The target is an XRE family transcriptional regulator from Bacteroidales.

Target sequence: MIRETISPVQNAGTQMSQEEKSWLNHSQMIANAMSARMKELGMTQKMLAEKMNCTQQYISKILKGRENLSLEAISKIENALYIHFLQMDE

Starting binder sequence: SKKEAAAEMIERSEKIIKKLKKKAKPEFAKDFAKMERLAEIVKEKFKKGKLTDEEAAFYAFLFSKFLKKVNPKVYEEQKDFLNSLEEIFSQ

A model of the two together, with the target as the first chain:
């Protein structure tokens, strides 16, 4: 089989940058923590969406662990689920 | 060492936050307030010997997102340092 020539358009941006690896890894961690906490609280995706004033579709996307979340989104998740990734030790 | 990396992270991020705040656009006020609070939490936990590797890595990640949002030029200057921190704290 002959080697296909990759056009600049086809291959542009397929290689993950260090920045992309970082937020993807942490987004997966956040999604896992969200899922676990929702189970503990008996909170459905619909209930969480209402609490965060967003769509259930958006919650579903976040839970897949592939969203590049903003600082604001992360804060809203922490507040809605009573999760604190960084907090004072008391 | 991880302790030396954490100390440098805390010191450098505090200096950068303070310097950038002097000319910060009003639209970033909440971002600065959040990062100042997080920096203090990390600093206090570090002083008590209670800052975990996971917490340090997450702080570096949040600080990177902050920098990229509020000052992309400074983010580019610091990104290699910040990436090395995440690598160190993941070991």
């Amino acid at each position: 089989m002959i080697r296909e020539t990759i056009s600049p358009v086809q291959n542009a941006g397929t290689q993950m940058s260090q920045e992309e690896k970082s937020w993807l890894n942490h987004s997966q961690m956040i999604a896992n923590a969200m899922s676990a906490r929702m189970k503990e609280l008996g909170m459905t995706q619909k209930m969480l969406a209402e609490k965060m004033n967003c769509t259930q579709q958006y919650i579903s996307k976040i839970l897949k662990g592939r969203e590049n979340l903003s600082l604001e989104a992360i804060s809203k998740i922490e507040n809605a689920l009573y999760i604190h990734f960084l907090q004072m030790d008391e | 060492s991880k302790k030396e990396a954490a100390a440098e992270m805390i010191e450098r991020s505090e200096k950068i936050i303070k310097k950038l705040k002097k000319k910060a656009k009003p639209e970033f006020a909440k971002d600065f307030a959040k990062m100042e609070r997080l920096a203090e939490i990390v600093k206090e936990k570090f002083k008590k010997g209670k800052l975990t590797d996971e917490e340090a890595a997450f702080y570096a990640f949040l600080f990177s997102k902050f920098l990229k949002k509020v000052n992309p030029k400074v983010y580019e200057e610091q990104k290699d340092f910040l990436n090395s921190l995440e690598e160190i704290f993941s070991q």

All structures and outcomes here are computed predictions, and none has been checked by experiment.

Were the binder to carry K34Y, L38K and Q78E, how would it fare against the reference, meaning the best design so far?

Prediction: Likely better, and this variant becomes the reference. In the binder's second helix, Tyr34 trades lysine's polar contacts for packing against target Leu71, Ser75 and Glu78, with a hydrogen bond to the last. Lys38 takes over the salt bridge to that glutamate and hydrogen-bonds to the backbone of target Leu86, which leucine only lay against. The binder's own Glu78 makes no lasting contact. No replacement can be credited alone.

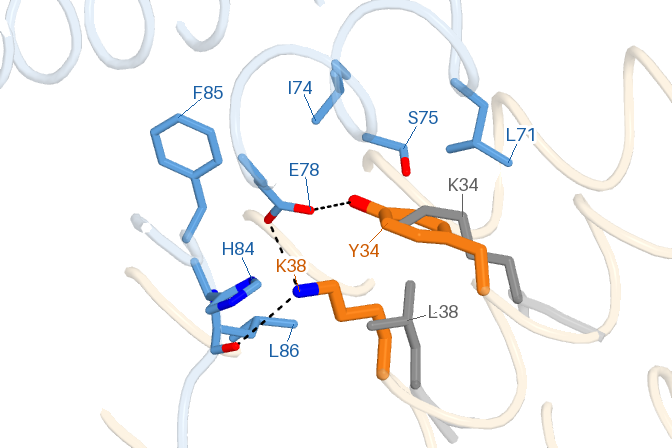
K34Y and L38K near target Leu71, Ser75, Glu78 and Leu86, with old side chains gray, new ones orange and target residues blue. Here and below, any dashes link polar atoms that lie close in one sampled model; the description keeps to bonds found in a majority of the models.

Does the E86W variant bind the target more tightly than the reference?

Prediction: No, binding is weaker, so the reference stands. Glu86, in the binder's fourth helix, hydrogen-bonds to target Ser22 and His26. Tryptophan keeps the serine bond and leans on target Gln18 and Lys21, but loses the histidine. Bulk seems a poor exchange for that polar link.

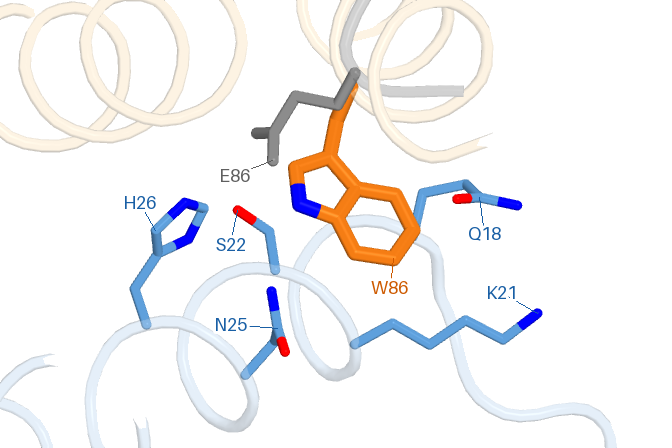
E86W beside target Gln18, Lys21, Ser22 and His26.

Claim: the K38A variant and the reference bind about equally. True or false?

Prediction: True, and Lys38 stays. Alanine gives up the salt bridge to target Glu78 and the backbone bond to target Leu86. Binder Arg37 now bonds to that backbone, which may compensate.

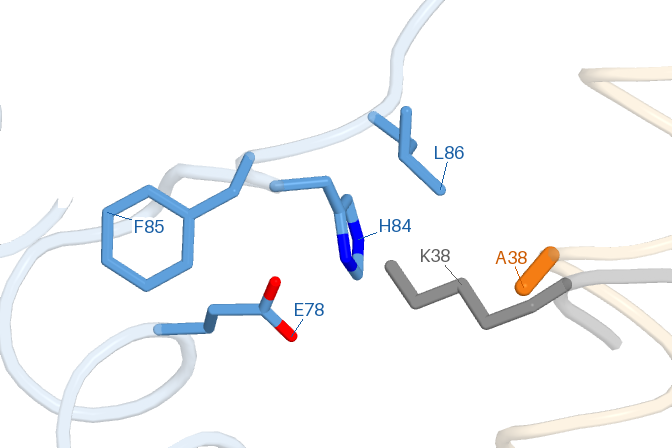
K38A near target Glu78 and Leu86.

Is the combination E55D, Y59R and K65R affinity-enhancing, affinity-reducing or affinity-neutral?

Prediction: Affinity-reducing, and it is dropped. In the binder's third helix, Asp55 still meets target Leu86, but Arg59 only grazes it, perhaps covering it less well than tyrosine's ring. Arg65 keeps the hydrogen bonds to target Asn68 and Leu69 while shifting from Ser70 to Leu71. Any of the three could be responsible.

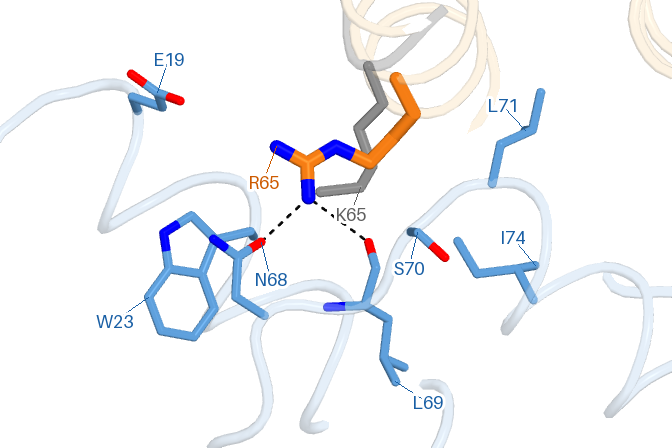
K65R among target Asn68, Leu69, Ser70 and Leu71.

How does L62I affect the thermodynamic favourability of binding?

Prediction: It goes up, and this variant becomes the reference. The third-helix side chain moves from target Ile74 to Leu71. Isoleucine branches closer to the backbone and may fit this hydrophobic patch better, though the contacts alone do not explain the gain.

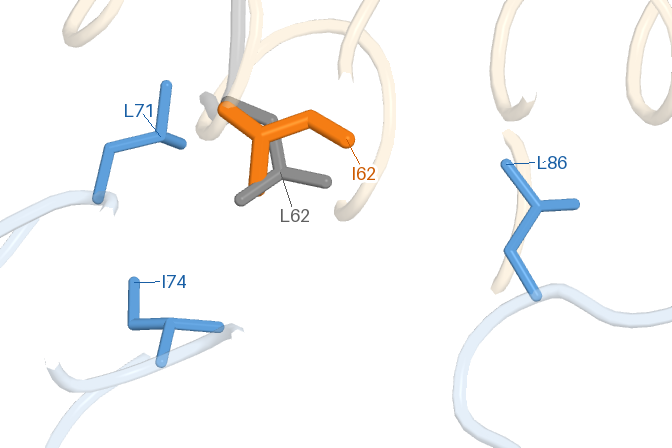
L62I beside target Leu71 and Ile74.

How does V42R change affinity for the target?

Prediction: It probably lowers it sharply, so Val42 stays. Both side chains merely brush target Leu86, but binder Lys38, Ile41 and Glu44 lose contacts with target Leu86 and Met88. A long, charged side chain may unsettle this stretch of the second helix.

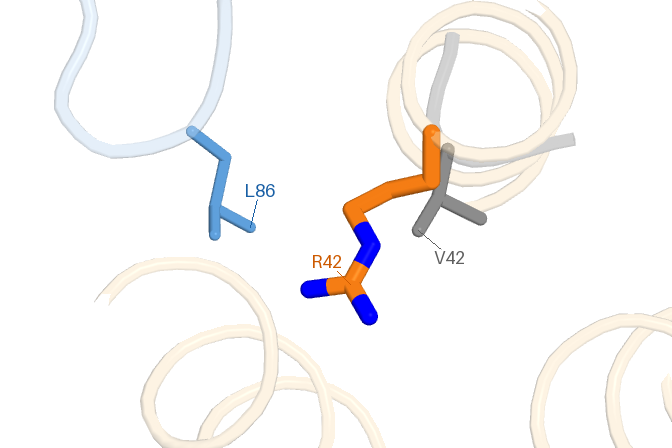
V42R near target Leu86.

With F61Q, K65G and E86D together, how would the binder fare against the reference?

Prediction: Likely far worse, and the variant is discarded. No reliable complex emerges, so the new contacts are unknown. It removes the Phe61 ring from target Ser22, Trp23, His26 and Ile74, strips the lysine that bonds to target Asn68 and Leu69, and shortens binder Glu86. Their effects cannot be separated.

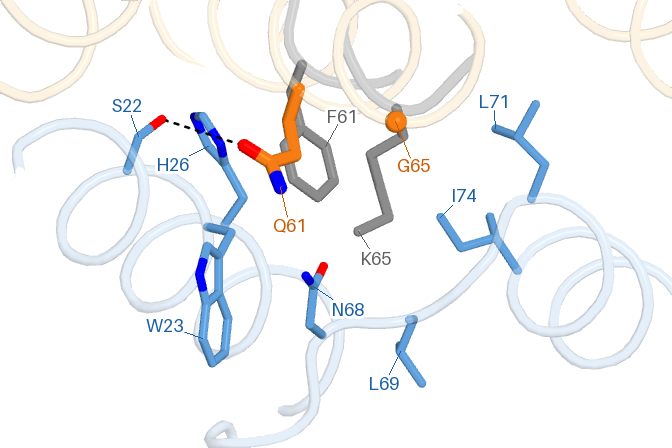
F61Q and K65G with target Trp23, His26, Asn68 and Leu69.

Does the F58I variant bind more tightly than the reference?

Prediction: No, binding is much weaker, and Phe58 stays. This third-helix ring nestles among target Met29, Ile74, Phe85 and Leu86. With isoleucine the binder cannot be placed with confidence, suggesting that the patch needs a broad side chain as well as a hydrophobic one.

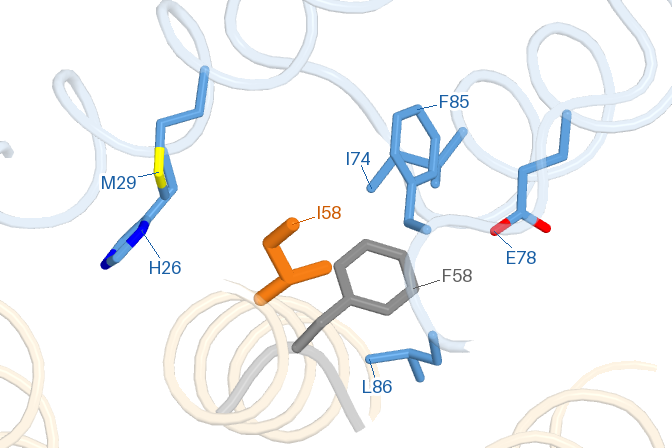
F58I among target Met29, Ile74, Phe85 and Leu86.

Claim: the F66K variant and the reference bind about equally. True or false?

Prediction: False; the variant binds far worse and is dropped. Binder Phe66 rests against target Leu71, and lysine leaves no trustworthy model of the complex. A charge is probably unwelcome on this nonpolar surface, and the ring may also support the binder's fold.

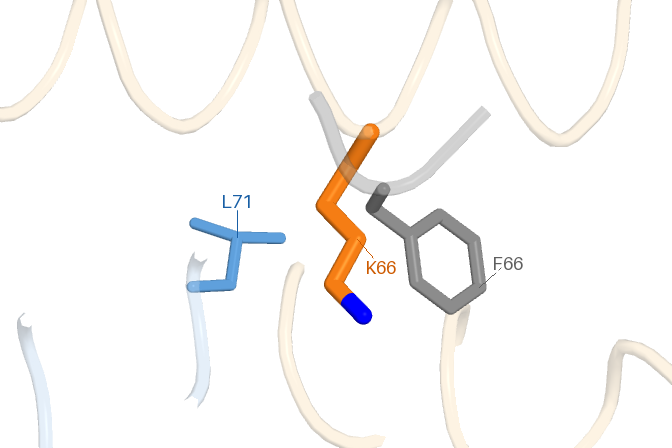
F66K beside target Leu71.

Is the combination I41V, E55V and F61L affinity-enhancing, affinity-reducing or affinity-neutral?

Prediction: Strongly affinity-reducing, so the reference stands. Val41 keeps target Leu86 but loses Gln87 and Met88, while Val55 still meets Leu86. Leu61 holds target Trp23 and His26 but lets go of Ser22 and Ile74. Smaller side chains may leave gaps, though none is tested alone here.

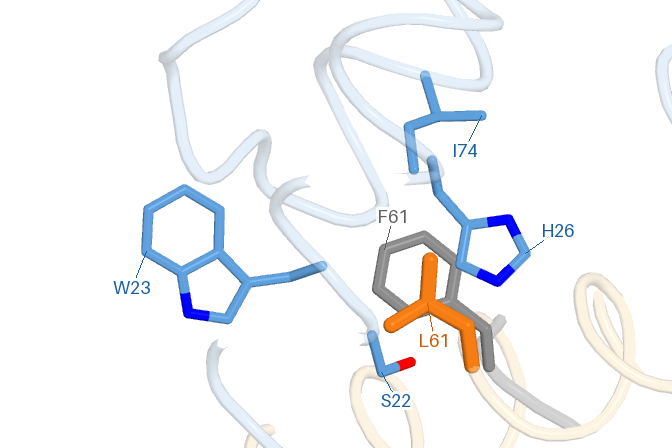
F61L among target Ser22, Trp23, His26 and Ile74.

How do K38P, K45H and N83Q together affect the favourability of binding?

Prediction: It goes down, and none is kept. Pro38 loses the polar links to target Glu78 and Leu86. Alanine does so without cost, so proline's tendency to distort helices is a likelier suspect. His45 keeps the backbone bond to target Gln87 but loses Met88, which could also matter. Gln83 still meets target Gln18.

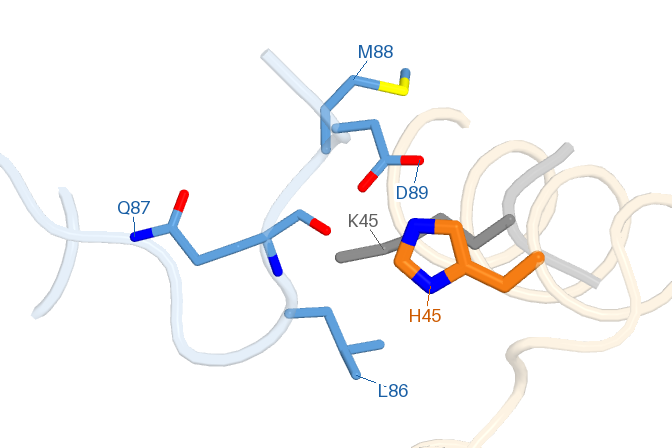
K45H near target Gln87 and Met88.

How does E44M change affinity for the target?

Prediction: It probably leaves it unchanged, and Glu44 stays. Either side chain lies against target Met88 from the second helix, so this contact apparently needs no charge and gains nothing from being more hydrophobic.

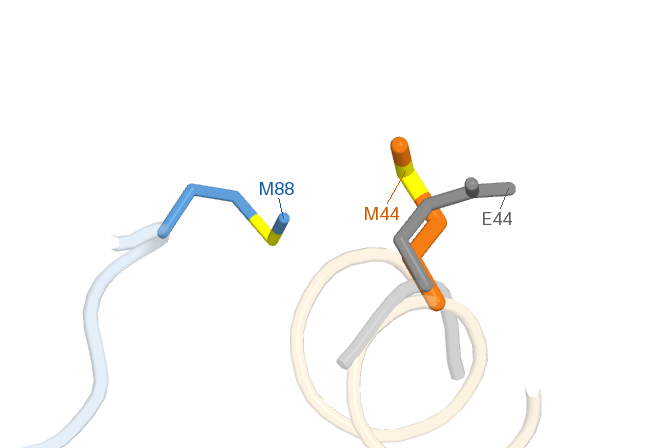
E44M beside target Met88.

Were the binder to carry L51R, N83T and E86D, how would it compare with the reference?

Prediction: Likely far worse, and the variant is set aside. Loop residue 51 loses only a glancing contact with target Leu86. Thr83 still meets target Gln18, and Asp86 still bonds to target Ser22 and His26. These contacts do not explain so large a drop.

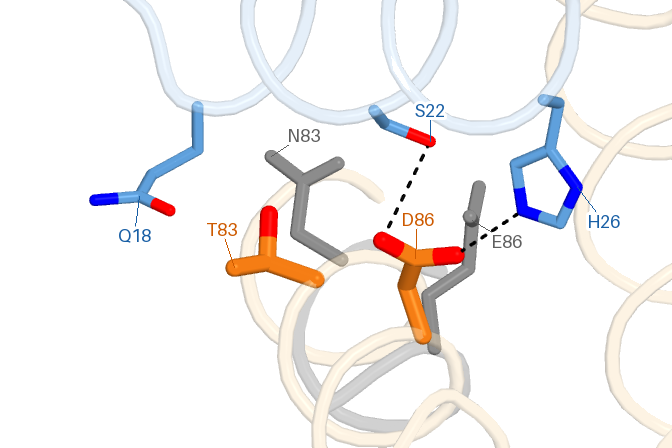
E86D and N83T near target Gln18, Ser22 and His26.

Does the I41E variant bind more tightly than the reference?

Prediction: No, binding is much weaker, so Ile41 stays. Isoleucine lies along target Leu86, Gln87 and Met88, whereas glutamate hardly reaches this segment. Binder Lys38 and Lys45 also lose their original backbone bonds to it. A carboxylate seems ill suited to this largely nonpolar site.

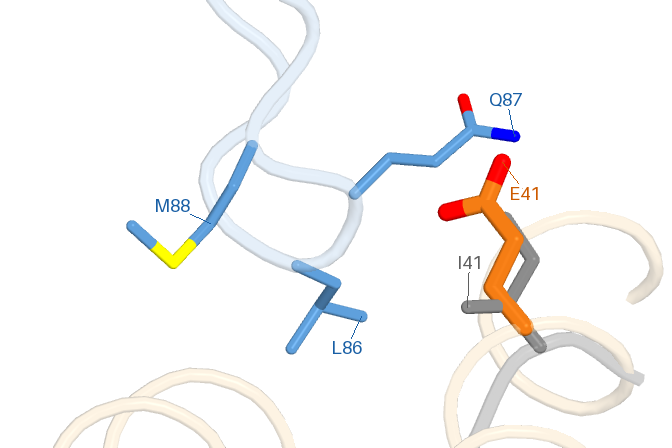
I41E beside target Leu86, Gln87 and Met88.

Claim: the Y34F variant and the reference bind about equally. True or false?

Prediction: False; the variant binds worse, and Tyr34 stays. Phenylalanine still covers target Leu71 and Ser75 but cannot hydrogen-bond to target Glu78. Only the hydroxyl differs, so that bond very likely contributes.

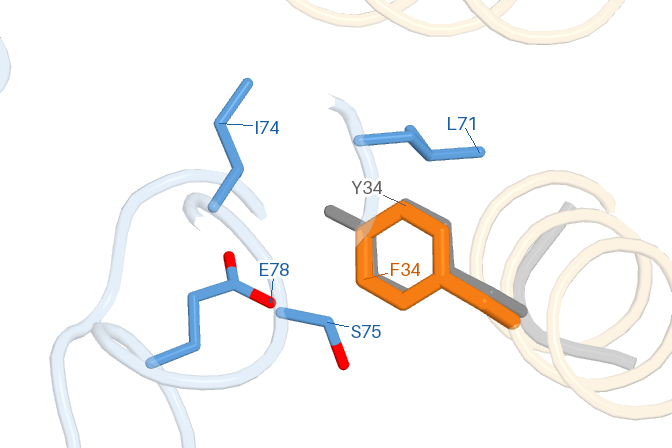
Y34F near target Leu71, Ser75 and Glu78.

Is the combination I41V, F58M and Y75N affinity-enhancing, affinity-reducing or affinity-neutral?

Prediction: Strongly affinity-reducing, and it is dropped. Val41 retains isoleucine's contacts this time. Met58 keeps target Met29, Phe85 and Leu86 but loses Ile74, and the shorter Asn75 forfeits tyrosine's hydrogen bond to target Glu19. The result fits a need for the ring at 58 without isolating it.

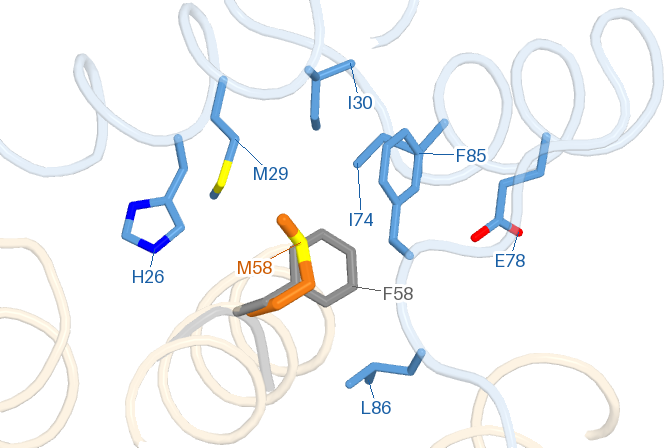
F58M among target Met29, Ile74, Phe85 and Leu86.

How does E55L affect the favourability of binding?

Prediction: It goes down, so Glu55 stays. Leucine meets target Leu86 just as glutamate does, but binder Lys38 loses its backbone bond there, and binder Ile41 and Glu44 lose target Met88. The cost appears indirect, perhaps from a shift in this target segment.

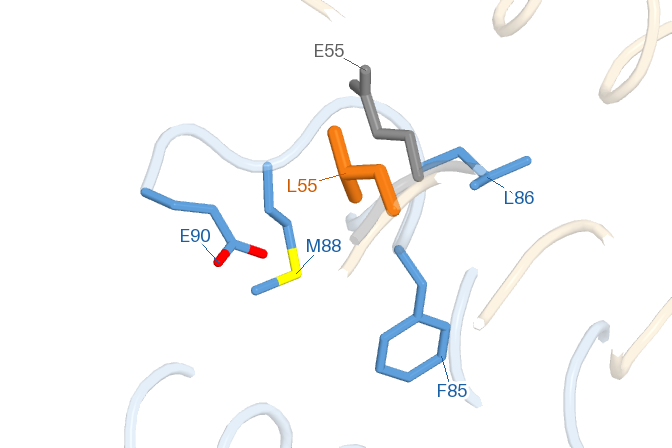
E55L near target Leu86 and Met88.

How does I41F change affinity for the target?

Prediction: It probably lowers it sharply, and the reference stands. The ring touches target Leu86 and Gln87 but loses Met88, and the backbone bonds from binder Lys38 and Lys45 disappear. Phenylalanine is hydrophobic but perhaps the wrong shape for this site.

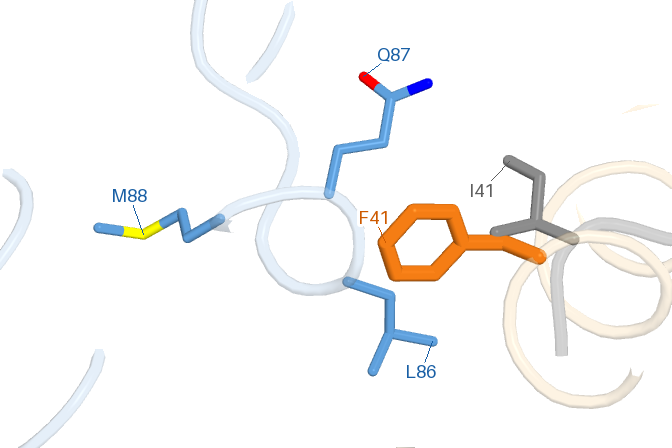
I41F beside target Leu86, Gln87 and Met88.

With I41H, how would the binder fare against the reference?

Prediction: Likely far worse, so Ile41 stays. Histidine contacts target Leu86, Gln87 and Met88 and adds a hydrogen bond to the Leu86 backbone. Yet binder Lys38 and Lys45 again lose their backbone bonds, suggesting that isoleucine holds the segment where its neighbours can reach it.

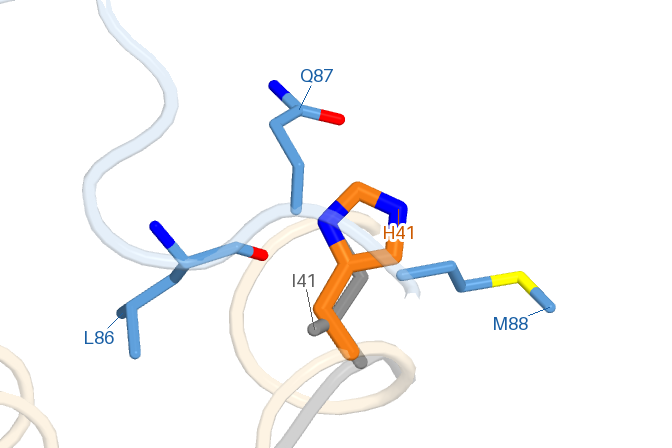
I41H beside target Leu86, Gln87 and Met88.

The best design overall carries K34Y, L38K, L62I and Q78E. It is predicted to bind far better than the starting binder, with a confidently modelled interface.

Final binder sequence: SKKEAAAEMIERSEKIIKKLKKKAKPEFAKDFAYMERKAEIVKEKFKKGKLTDEEAAFYAFIFSKFLKKVNPKVYEEEKDFLNSLEEIFSQ

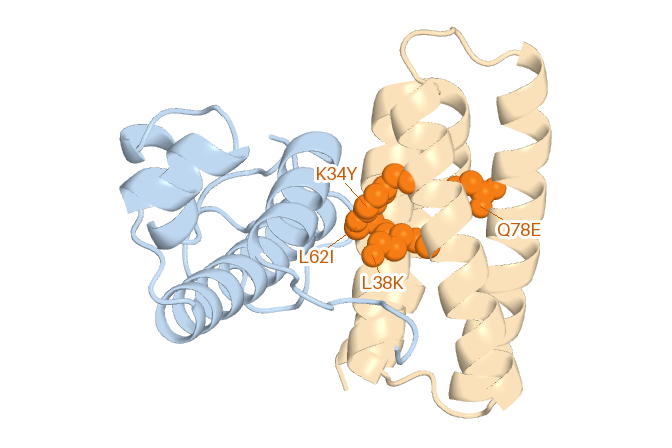
The final complex, with the target pale blue, the binder pale orange and side chains that differ from the start as orange spheres.

For this target, the predictions favor a closely fitted hydrophobic centre: binder Phe58 against target Met29, Ile74, Phe85 and Leu86, binder Ile62 and Phe66 against target Leu71, and binder Ile41 along target Leu86 to Met88. Around it, they favor a tyrosine at 34 bonding to target Glu78, a glutamate at 86 bonding to target Ser22 and His26, and glutamate over leucine at 55. Binder Phe61, Lys65 and Tyr75 also look worth keeping, though they change only alongside other replacements. Position 38 tolerates alanine, and position 44 methionine.

The predictions argue against glutamate or rings at 41, arginine at 42, lysine at 66, losing the ring at 58, and tryptophan at 86. A new contact is unlikely to help if it costs neighbouring residues their hold on the target.